# Editing a nanobody against an Anaerolineae response regulator

The target is a response regulator transcription factor from Anaerolineae, possibly just one domain of it. The site combines a helical face, including Trp20, Asp21, Leu24 and Glu28, with an N-terminal strand and nearby loops.

Target sequence: MQLQIAFETKQQSPLSSREWDILLLLAEDYSNAQIARHLVISQHTVKVHLRHIFEKLEAQSRLGVVLLALRRGWLTLV

Starting nanobody: DVQLVESGGGLVQPGGSLRLSCAASESIFGIALMAWYRQGPGEQRELVAVIYITGRTVYADSVKGRFTISRDNAKNMVYLLMSNLRPEDTAVYYCNRGGNGPWGQGTQVTVSS

In silico complex, binder last:
């Protein structure tokens, strides 16, 4: 199962540009360490962004974030 | 926010090729994905191709095998190589970081005999 950004939907997101980057890599099933390496930031910074994402989206987990992004049409299953 | 400027569009005959360029105002090294979109006359903007920071690419079915997206981090450029162009590829083409952030003016591609 693979996710990608939606082909037809472009709606406004409450996430900052960096938070959006992190959500996209979460959807690729990457760990915090892998996200940190790809974005060239610390794991601490990744955790801070994740906390803000959880707050903004009212999500409780990484899975919850991905499921909500699917519901909002930001991502689709491939 | 990174500013993106599209170029390379033009008028080509069916079967022709073009390479579109997307110049970024800042390094694209830490950007999770870059994408090309297009909008034809009277149509909604649609995703054409995606390239992730990991190297993964995704293409719309209508362009698979004909278009190639790439990125050159040293030059802060993203490219779309379009081959075997068809009249239905006529559109304004935009680059963007996945539909998040501002849109540029785009670059017009017209495929006509």
């Amino acid at each position: 199962m693979q996710l990608q950004i939606a082909f037809e939907t472009k709606q406004q997101s409450p996430l900052s540009s960096r938070e959006w980057d992190i959500l996209l890599l979460l959807a690729e099933d990457y760990s915090n360490a892998q996200i940190a390496r790809h974005l060239v930031i610390s794991q601490h910074t990744v955790k801070v962004h994740l906390r803000h994402i959880f707050e903004k989206l009212e999500a409780q987990s990484r899975l919850g974030v991905v499921l909500l992004a699917l519901r909002r049409g930001w991502l689709t299953l491939v | 926010d990174v500013q993106l400027v599209e170029s390379g569009g033009g008028l080509v005959q069916p079967g022709g090729s073009l390479r579109l360029s997307c110049a970024a105002s800042e390094s694209i090294f830490g950007i999770a994905l870059m994408a090309w979109y297009r909008q034809g006359p009277g149509e909604q903007r649609e995703l054409v191709a995606v390239i992730y920071i990991t190297g993964r690419t995704v293409y719309a079915d209508s362009v698979k095998g004909r278009f190639t997206i790439s990125r050159d981090n040293a030059k802060n450029m993203v490219y779309l190589l379009m081959s075997n162009l068809r009249p239905e590829d006529t559109a304004v083409y935009y680059c963007n970081r996945g539909g998040n952030g501002p849109w540029g003016q785009g670059t017009q591609v017209t495929v006509s005999s």

Every structure and verdict on binding here is computed, not measured. Edits are always to the 113-residue nanobody, numbered sequentially rather than by an antibody scheme. Each mutant is made from, and compared with, the current lead, initially the starting design.

## Tyr52→Leu

What happens if leucine replaces this CDR2 tyrosine? The mutant is predicted to bind far worse. Tyr52 rests against the target's Glu28, whereas the leucine version yields no trustworthy pose. A shorter, nonpolar side chain may be a poor substitute beside that acid.

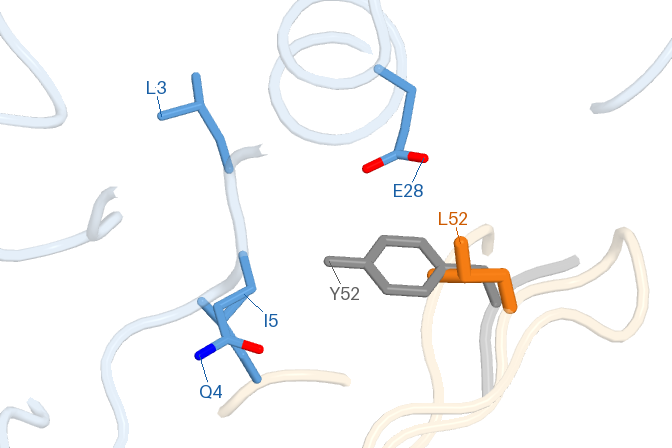
Tyr52→Leu overlaid on the earlier pose near target Ile5 and Glu28, with the old side chain gray, the new one orange and target residues blue. Throughout, dashed lines are the polar contacts of just the one model drawn; a bond that most other predictions lack is treated as absent in the text.

## Ile31→Phe

And an aromatic ring in CDR1? The edit is predicted to be harmless, ranking about level. Both side chains only graze the target's Asp21, so the ring seems to have little to grip. The binder's Asp1 loses a hydrogen bond to target Ser17, and isoleucine stays.

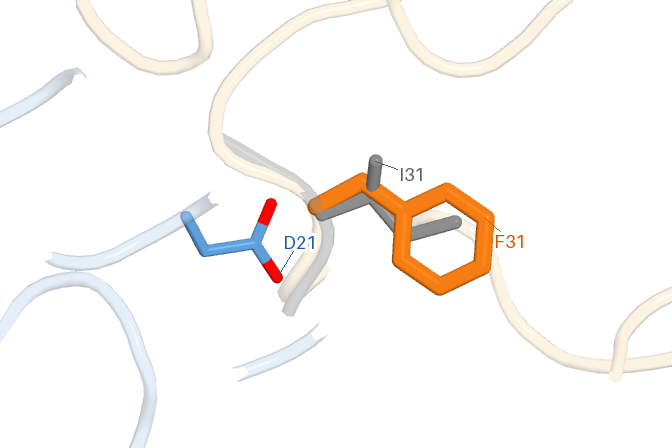
Ile31→Phe beside target Asp21.

## Val50→Tyr + Arg97→Gly

How does a larger CDR2 residue fare alongside a smaller one in CDR3? The pair comes out far behind in the prediction. Val50 packs against target Ile5 and Arg97 forms a salt bridge with target Asp21, but the mutant cannot be placed reliably. Crowding, the missing charge or both could be responsible.

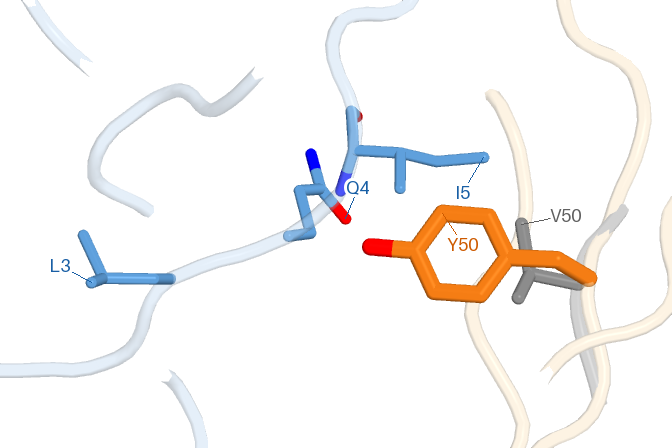
Val50→Tyr overlaid on the earlier pose, with target Leu3, Gln4 and Ile5.

## Gly98→Asn

What does a side chain do at this CDR3 glycine? It is predicted to boost binding, and this mutant becomes the current lead. Glycine only brushes target Ile5 and Trp20, while asparagine lies against Trp20 and hydrogen-bonds through its backbone to target Lys10.

Elsewhere, the binder's Tyr52 gains a hydrogen bond to the target's Ile5 backbone, and Ile53 meets target Leu25. Contacts from binder Asp1, Leu47 and Asn100 drop away, so the benefit may reflect a wider resettling.

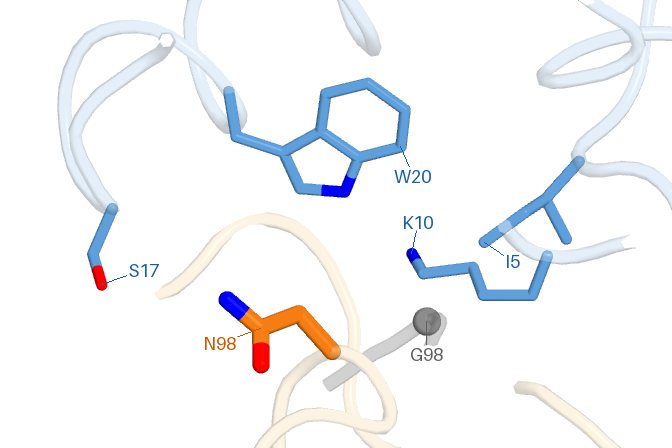
Gly98→Asn among target Ile5, Lys10, Ser17 and Trp20.

## Asn98→Ser

Would another small polar residue do the same job? Serine ranks worse, so asparagine stays. The bond to target Lys10 disappears and Trp20 is scarcely reached, suggesting that polarity is not enough without asparagine's length.

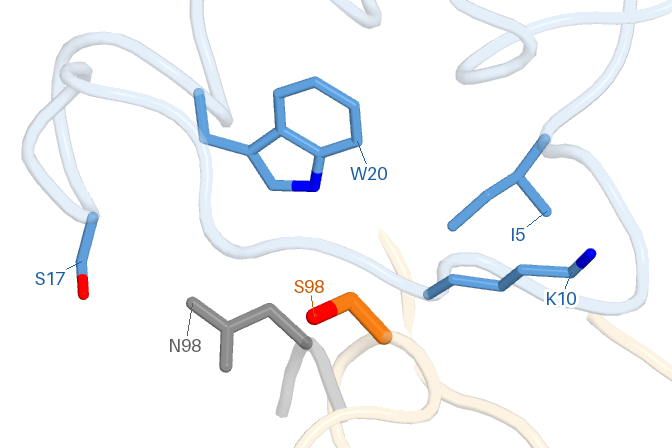
Asn98→Ser among target Ile5, Lys10, Ser17 and Trp20.

## Val50→Arg

What about a positive charge at the base of CDR2? The edit is predicted to be very harmful. Valine's contact with target Ile5 gives way to an uncertain pose. Arginine is long and costly to bury, which probably suits this hydrophobic spot badly.

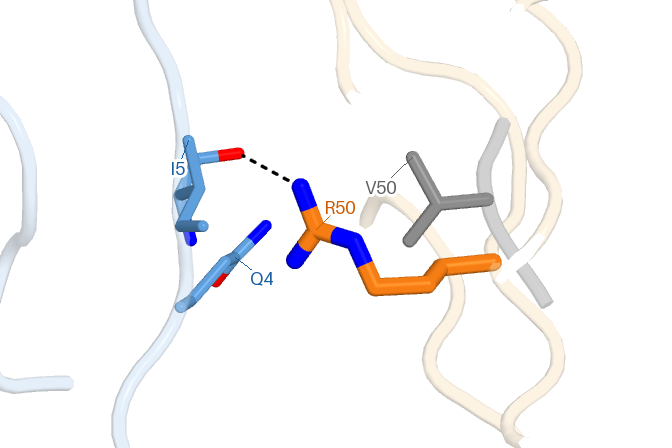
Val50→Arg near target Gln4 and Ile5.

## Leu33→Phe

How does swapping one hydrophobic residue for another go in CDR1? Phenylalanine ranks far worse. Leucine touches both Ile5 on the target's strand and Leu24 on its helix, and the mutant has no dependable pose. A broad, rigid ring may not fit between them.

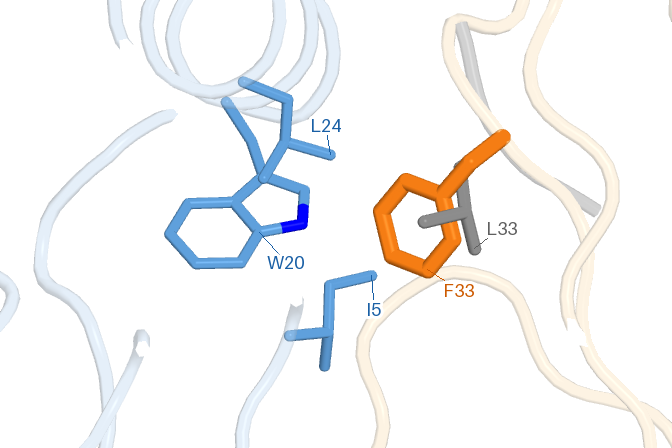
Leu33→Phe with target Ile5, Trp20 and Leu24.

## Phe29→Trp + Val58→Leu

What if a residue grows in each of CDR1 and CDR2? The pair comes out about even in the prediction and is not kept. Trp29 loosens the contact that Phe29 makes with target Val40, while Leu58 meets target Gln4 and Phe7 just as valine does. Neither finds a new partner.

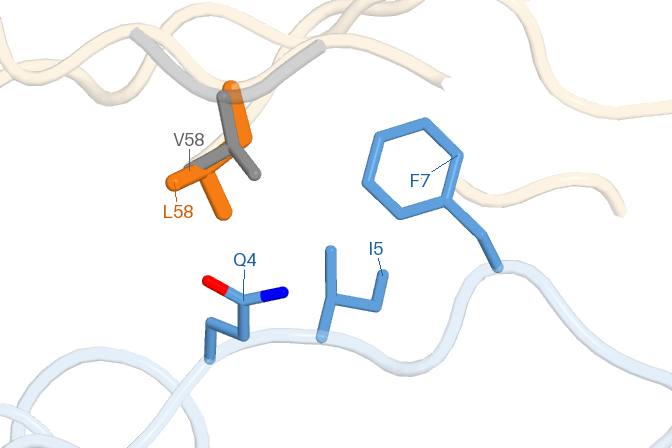
Val58→Leu beside target Gln4, Ile5 and Phe7.

## Gly30→Asn + Gly99→Pro

What comes of replacing glycines in CDR1 and CDR3 together? The mutant is predicted to bind better and takes over as the current lead. Asn30 keeps the backbone hydrogen bond to target Arg18 and adds packing against target Leu39. Pro99 settles on target Trp20, where glycine has no lasting contact.

The binder's Leu47 also regains target Ile5, and Asn100 bonds to the target's Ser13 backbone. Added packing and stiffer loops may both help, though this mutant cannot divide the credit.

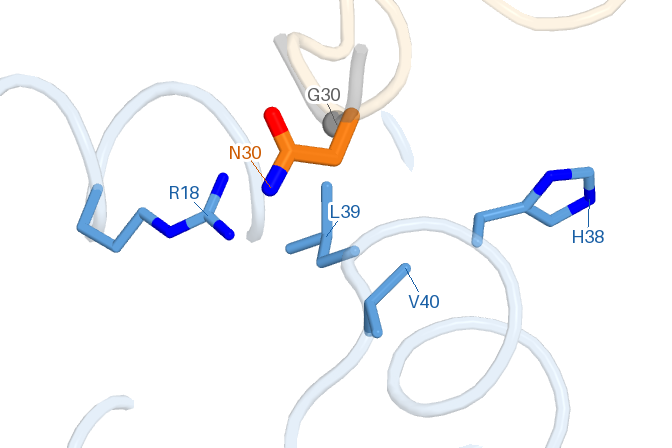
Gly30→Asn with target Arg18, His38, Leu39 and Val40.

## Ala32→Arg

What does arginine do in place of this CDR1 alanine? It is predicted to diminish binding sharply. Alanine nestles against target Asp21, Leu24 and Leu25, with a backbone hydrogen bond to Asp21. Arginine keeps Leu24 and forms a salt bridge with target Glu28, but gives up the rest.

Nearby, the binder's Asn30 trades target Arg18 and Leu39 for His38. The long side chain appears to displace the loop, at a cost the salt bridge does not repay.

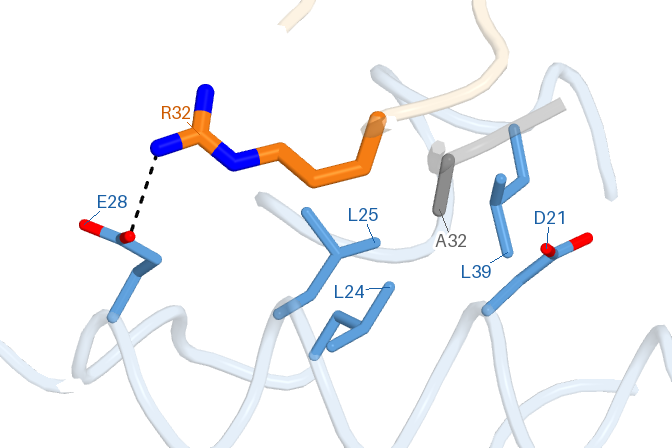
Ala32→Arg among target Asp21, Leu24, Leu25, Glu28 and Leu39.

## Phe29→Ser

What if this CDR1 ring gives way to a small polar group? Serine comes out ahead in the prediction and joins the current lead. Phenylalanine's packing against target Val40 is lost, and serine only skims target His38. These contacts do not explain the gain.

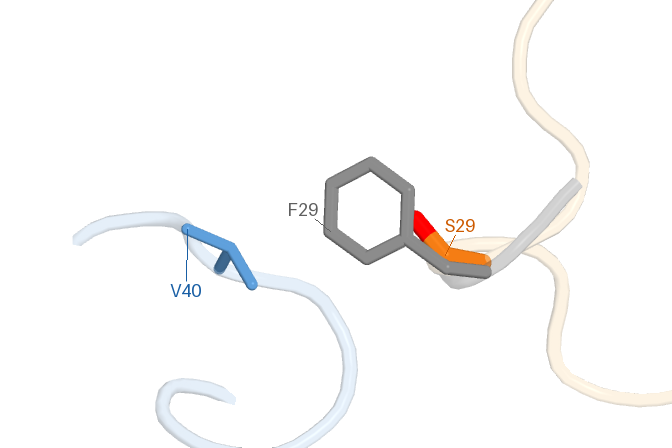
Phe29→Ser near target Val40.

## Asn100→Thr

Are asparagine and threonine interchangeable here in CDR3? Threonine is predicted to bind worse. It leans on target Gln12 and Ser13 but lacks asparagine's hydrogen bond to the Ser13 backbone. That bond seems worth more than the replacement packing.

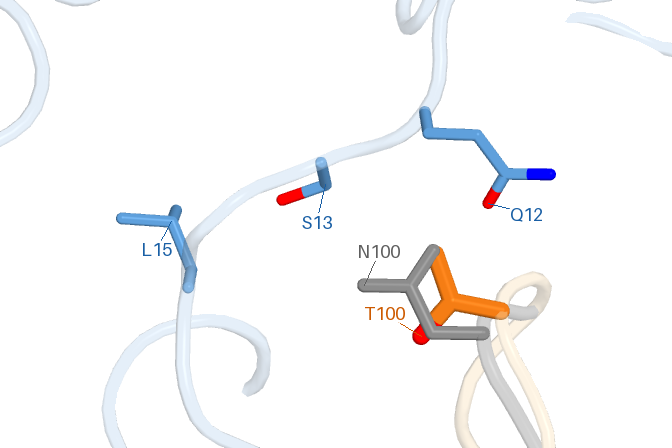
Asn100→Thr with target Gln12, Ser13 and Leu15.

## Arg97→Gln

What follows from neutralizing this CDR3 arginine? The mutant ranks worse. Arginine contacts target Ser17 and pairs with Asp21, although it sits near the target's positive Arg18. Glutamine makes only glancing contact with Ser17 and Trp20, so the salt bridge and packing apparently outweigh any repulsion.

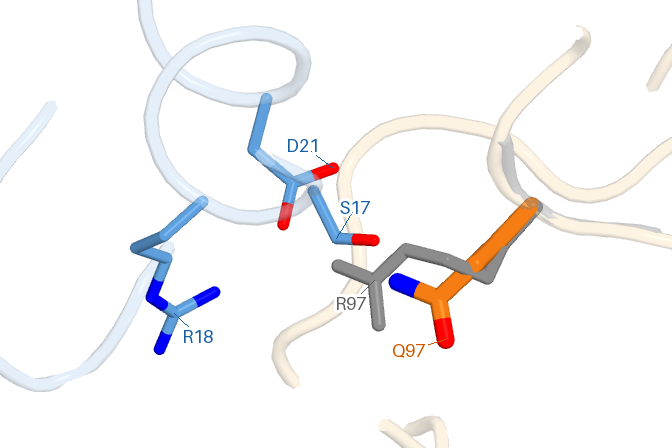
Arg97→Gln beside target Ser17, Arg18 and Asp21.

## Val50→Trp

How does an indole ring fare at position 50? It is predicted to be very harmful. Tryptophan meets target Gln4 instead of Ile5. The binder's Tyr52 loses its bond to the Ile5 backbone, while Arg56 and Val58 lose packing against target Gln2 and Phe7, respectively. A new backbone bond from Arg97 to target Trp20 does not compensate.

Tyrosine (in a double mutant), arginine and tryptophan are all much larger than valine, which points to limited room.

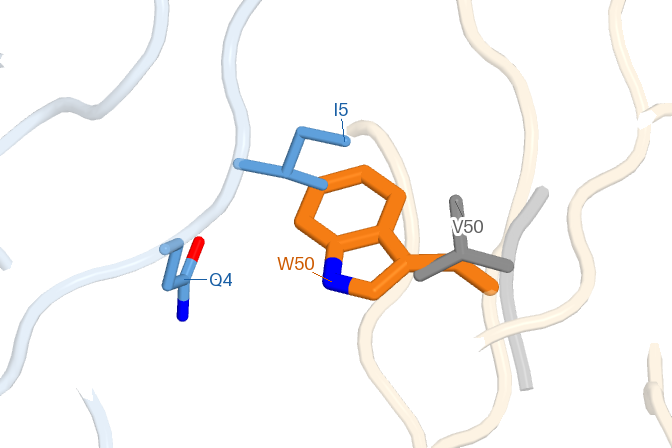
Val50→Trp near target Gln4 and Ile5.

## Ile53→Met

What about a longer, flexible side chain in CDR2? The edit is predicted to be harmless but no real help, so isoleucine remains. Methionine keeps the contact with target His38 and adds Leu25 and Leu39. Touching more residues does not necessarily improve the prediction.

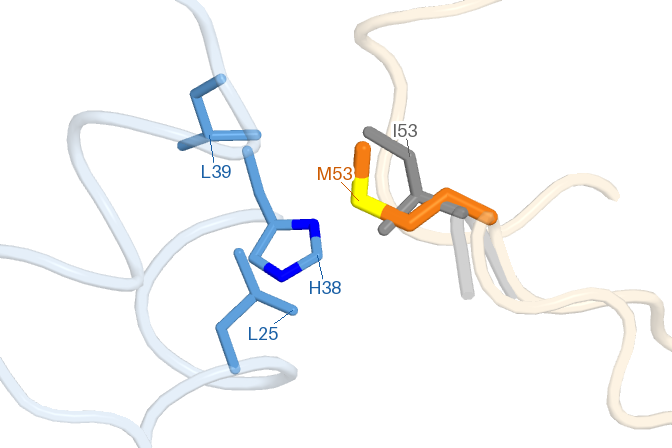
Ile53→Met with target Leu25, His38 and Leu39.

## Pro99→Gly

What happens when glycine returns to position 99? The mutant comes out behind in the prediction. Packing against target Trp20 vanishes, as do hydrogen bonds from binder Asn98 to target Ser17 and from Asn100 to the target's Ser13 backbone. Leu47 also loses target Ile5, while Ile53 and Thr54 gain contacts.

Because Asn30 is still present, this shows that proline contributes in its own right, probably by both covering Trp20 and shaping CDR3.

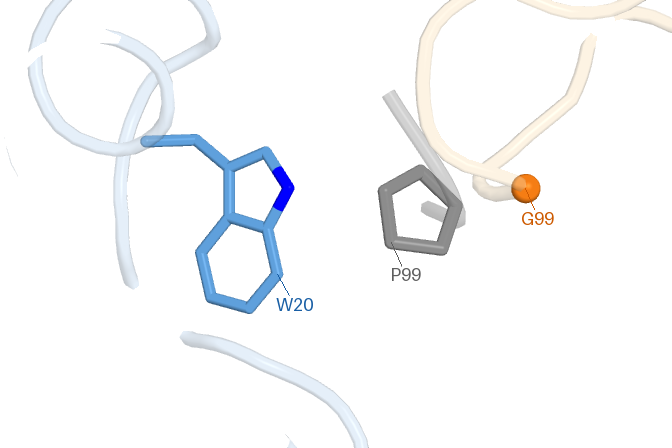
Pro99→Gly beside target Trp20.

## Tyr52→Phe

How much does a single hydroxyl matter? Without it, the mutant is predicted to bind far worse. Phenylalanine still rests on target Glu28 and also touches Gln4, but the hydrogen bond to the target's Ile5 backbone is gone. Binder Arg97 loses its packing on target Ser17 too. Leucine also lacks the hydroxyl, so a ring or hydrophobic bulk alone seems insufficient.

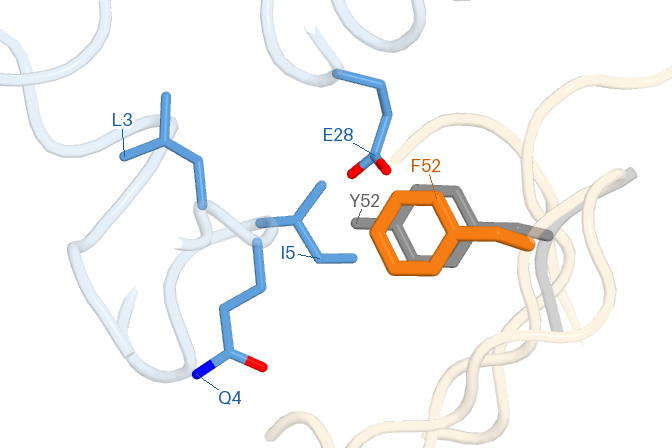
Tyr52→Phe with target Leu3, Gln4, Ile5 and Glu28.

## The resulting design

The best design overall carries Phe29→Ser + Gly30→Asn + Gly98→Asn + Gly99→Pro. It ranks far better than the start, and its predicted interface is moderately confident.

Final sequence: DVQLVESGGGLVQPGGSLRLSCAASESISNIALMAWYRQGPGEQRELVAVIYITGRTVYADSVKGRFTISRDNAKNMVYLLMSNLRPEDTAVYYCNRNPNGPWGQGTQVTVSS

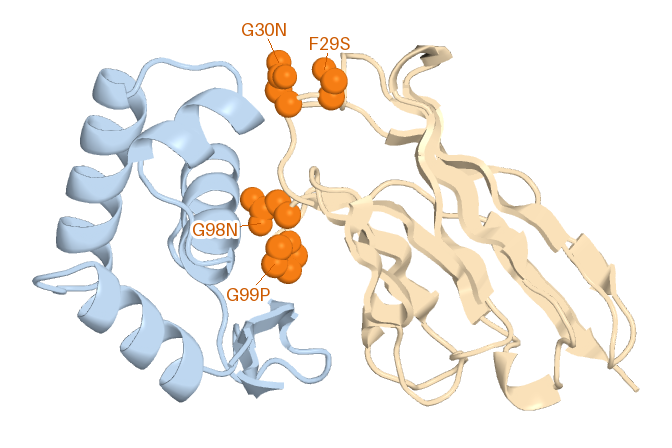
The final complex, with the target pale blue, the binder pale orange and side chains that differ from the start as orange spheres.

## What this target wants from a binder

The predictions favor compact hydrophobic residues at the center: the binder's Ala32 against the target's helix, Leu33 spanning target Ile5 and Leu24, and Val50 on Ile5. Binder Leu47, Val58 and Ala60 cover target Phe7.

Around that core, they favor specific polar partners. The binder's Tyr52 offers its hydroxyl to the target's strand, and Arg97 pairs with target Asp21. Arg56 pairs with target Glu28, although no mutant tests it. In CDR3, Asn98, Pro99 and Asn100 suit target Ser17, Trp20 and the Ser13 backbone, respectively. In CDR1, serine is preferred to phenylalanine at position 29, while Asn30's own contribution remains unproven. Positions 31, 53 and 58 appear more forgiving.

The predictions disfavor added bulk at binder positions 32, 33 and 50 and loss of the hydroxyl at 52 most strongly. They also argue against removing the charge at 97 or putting glycine back at 98 or 99.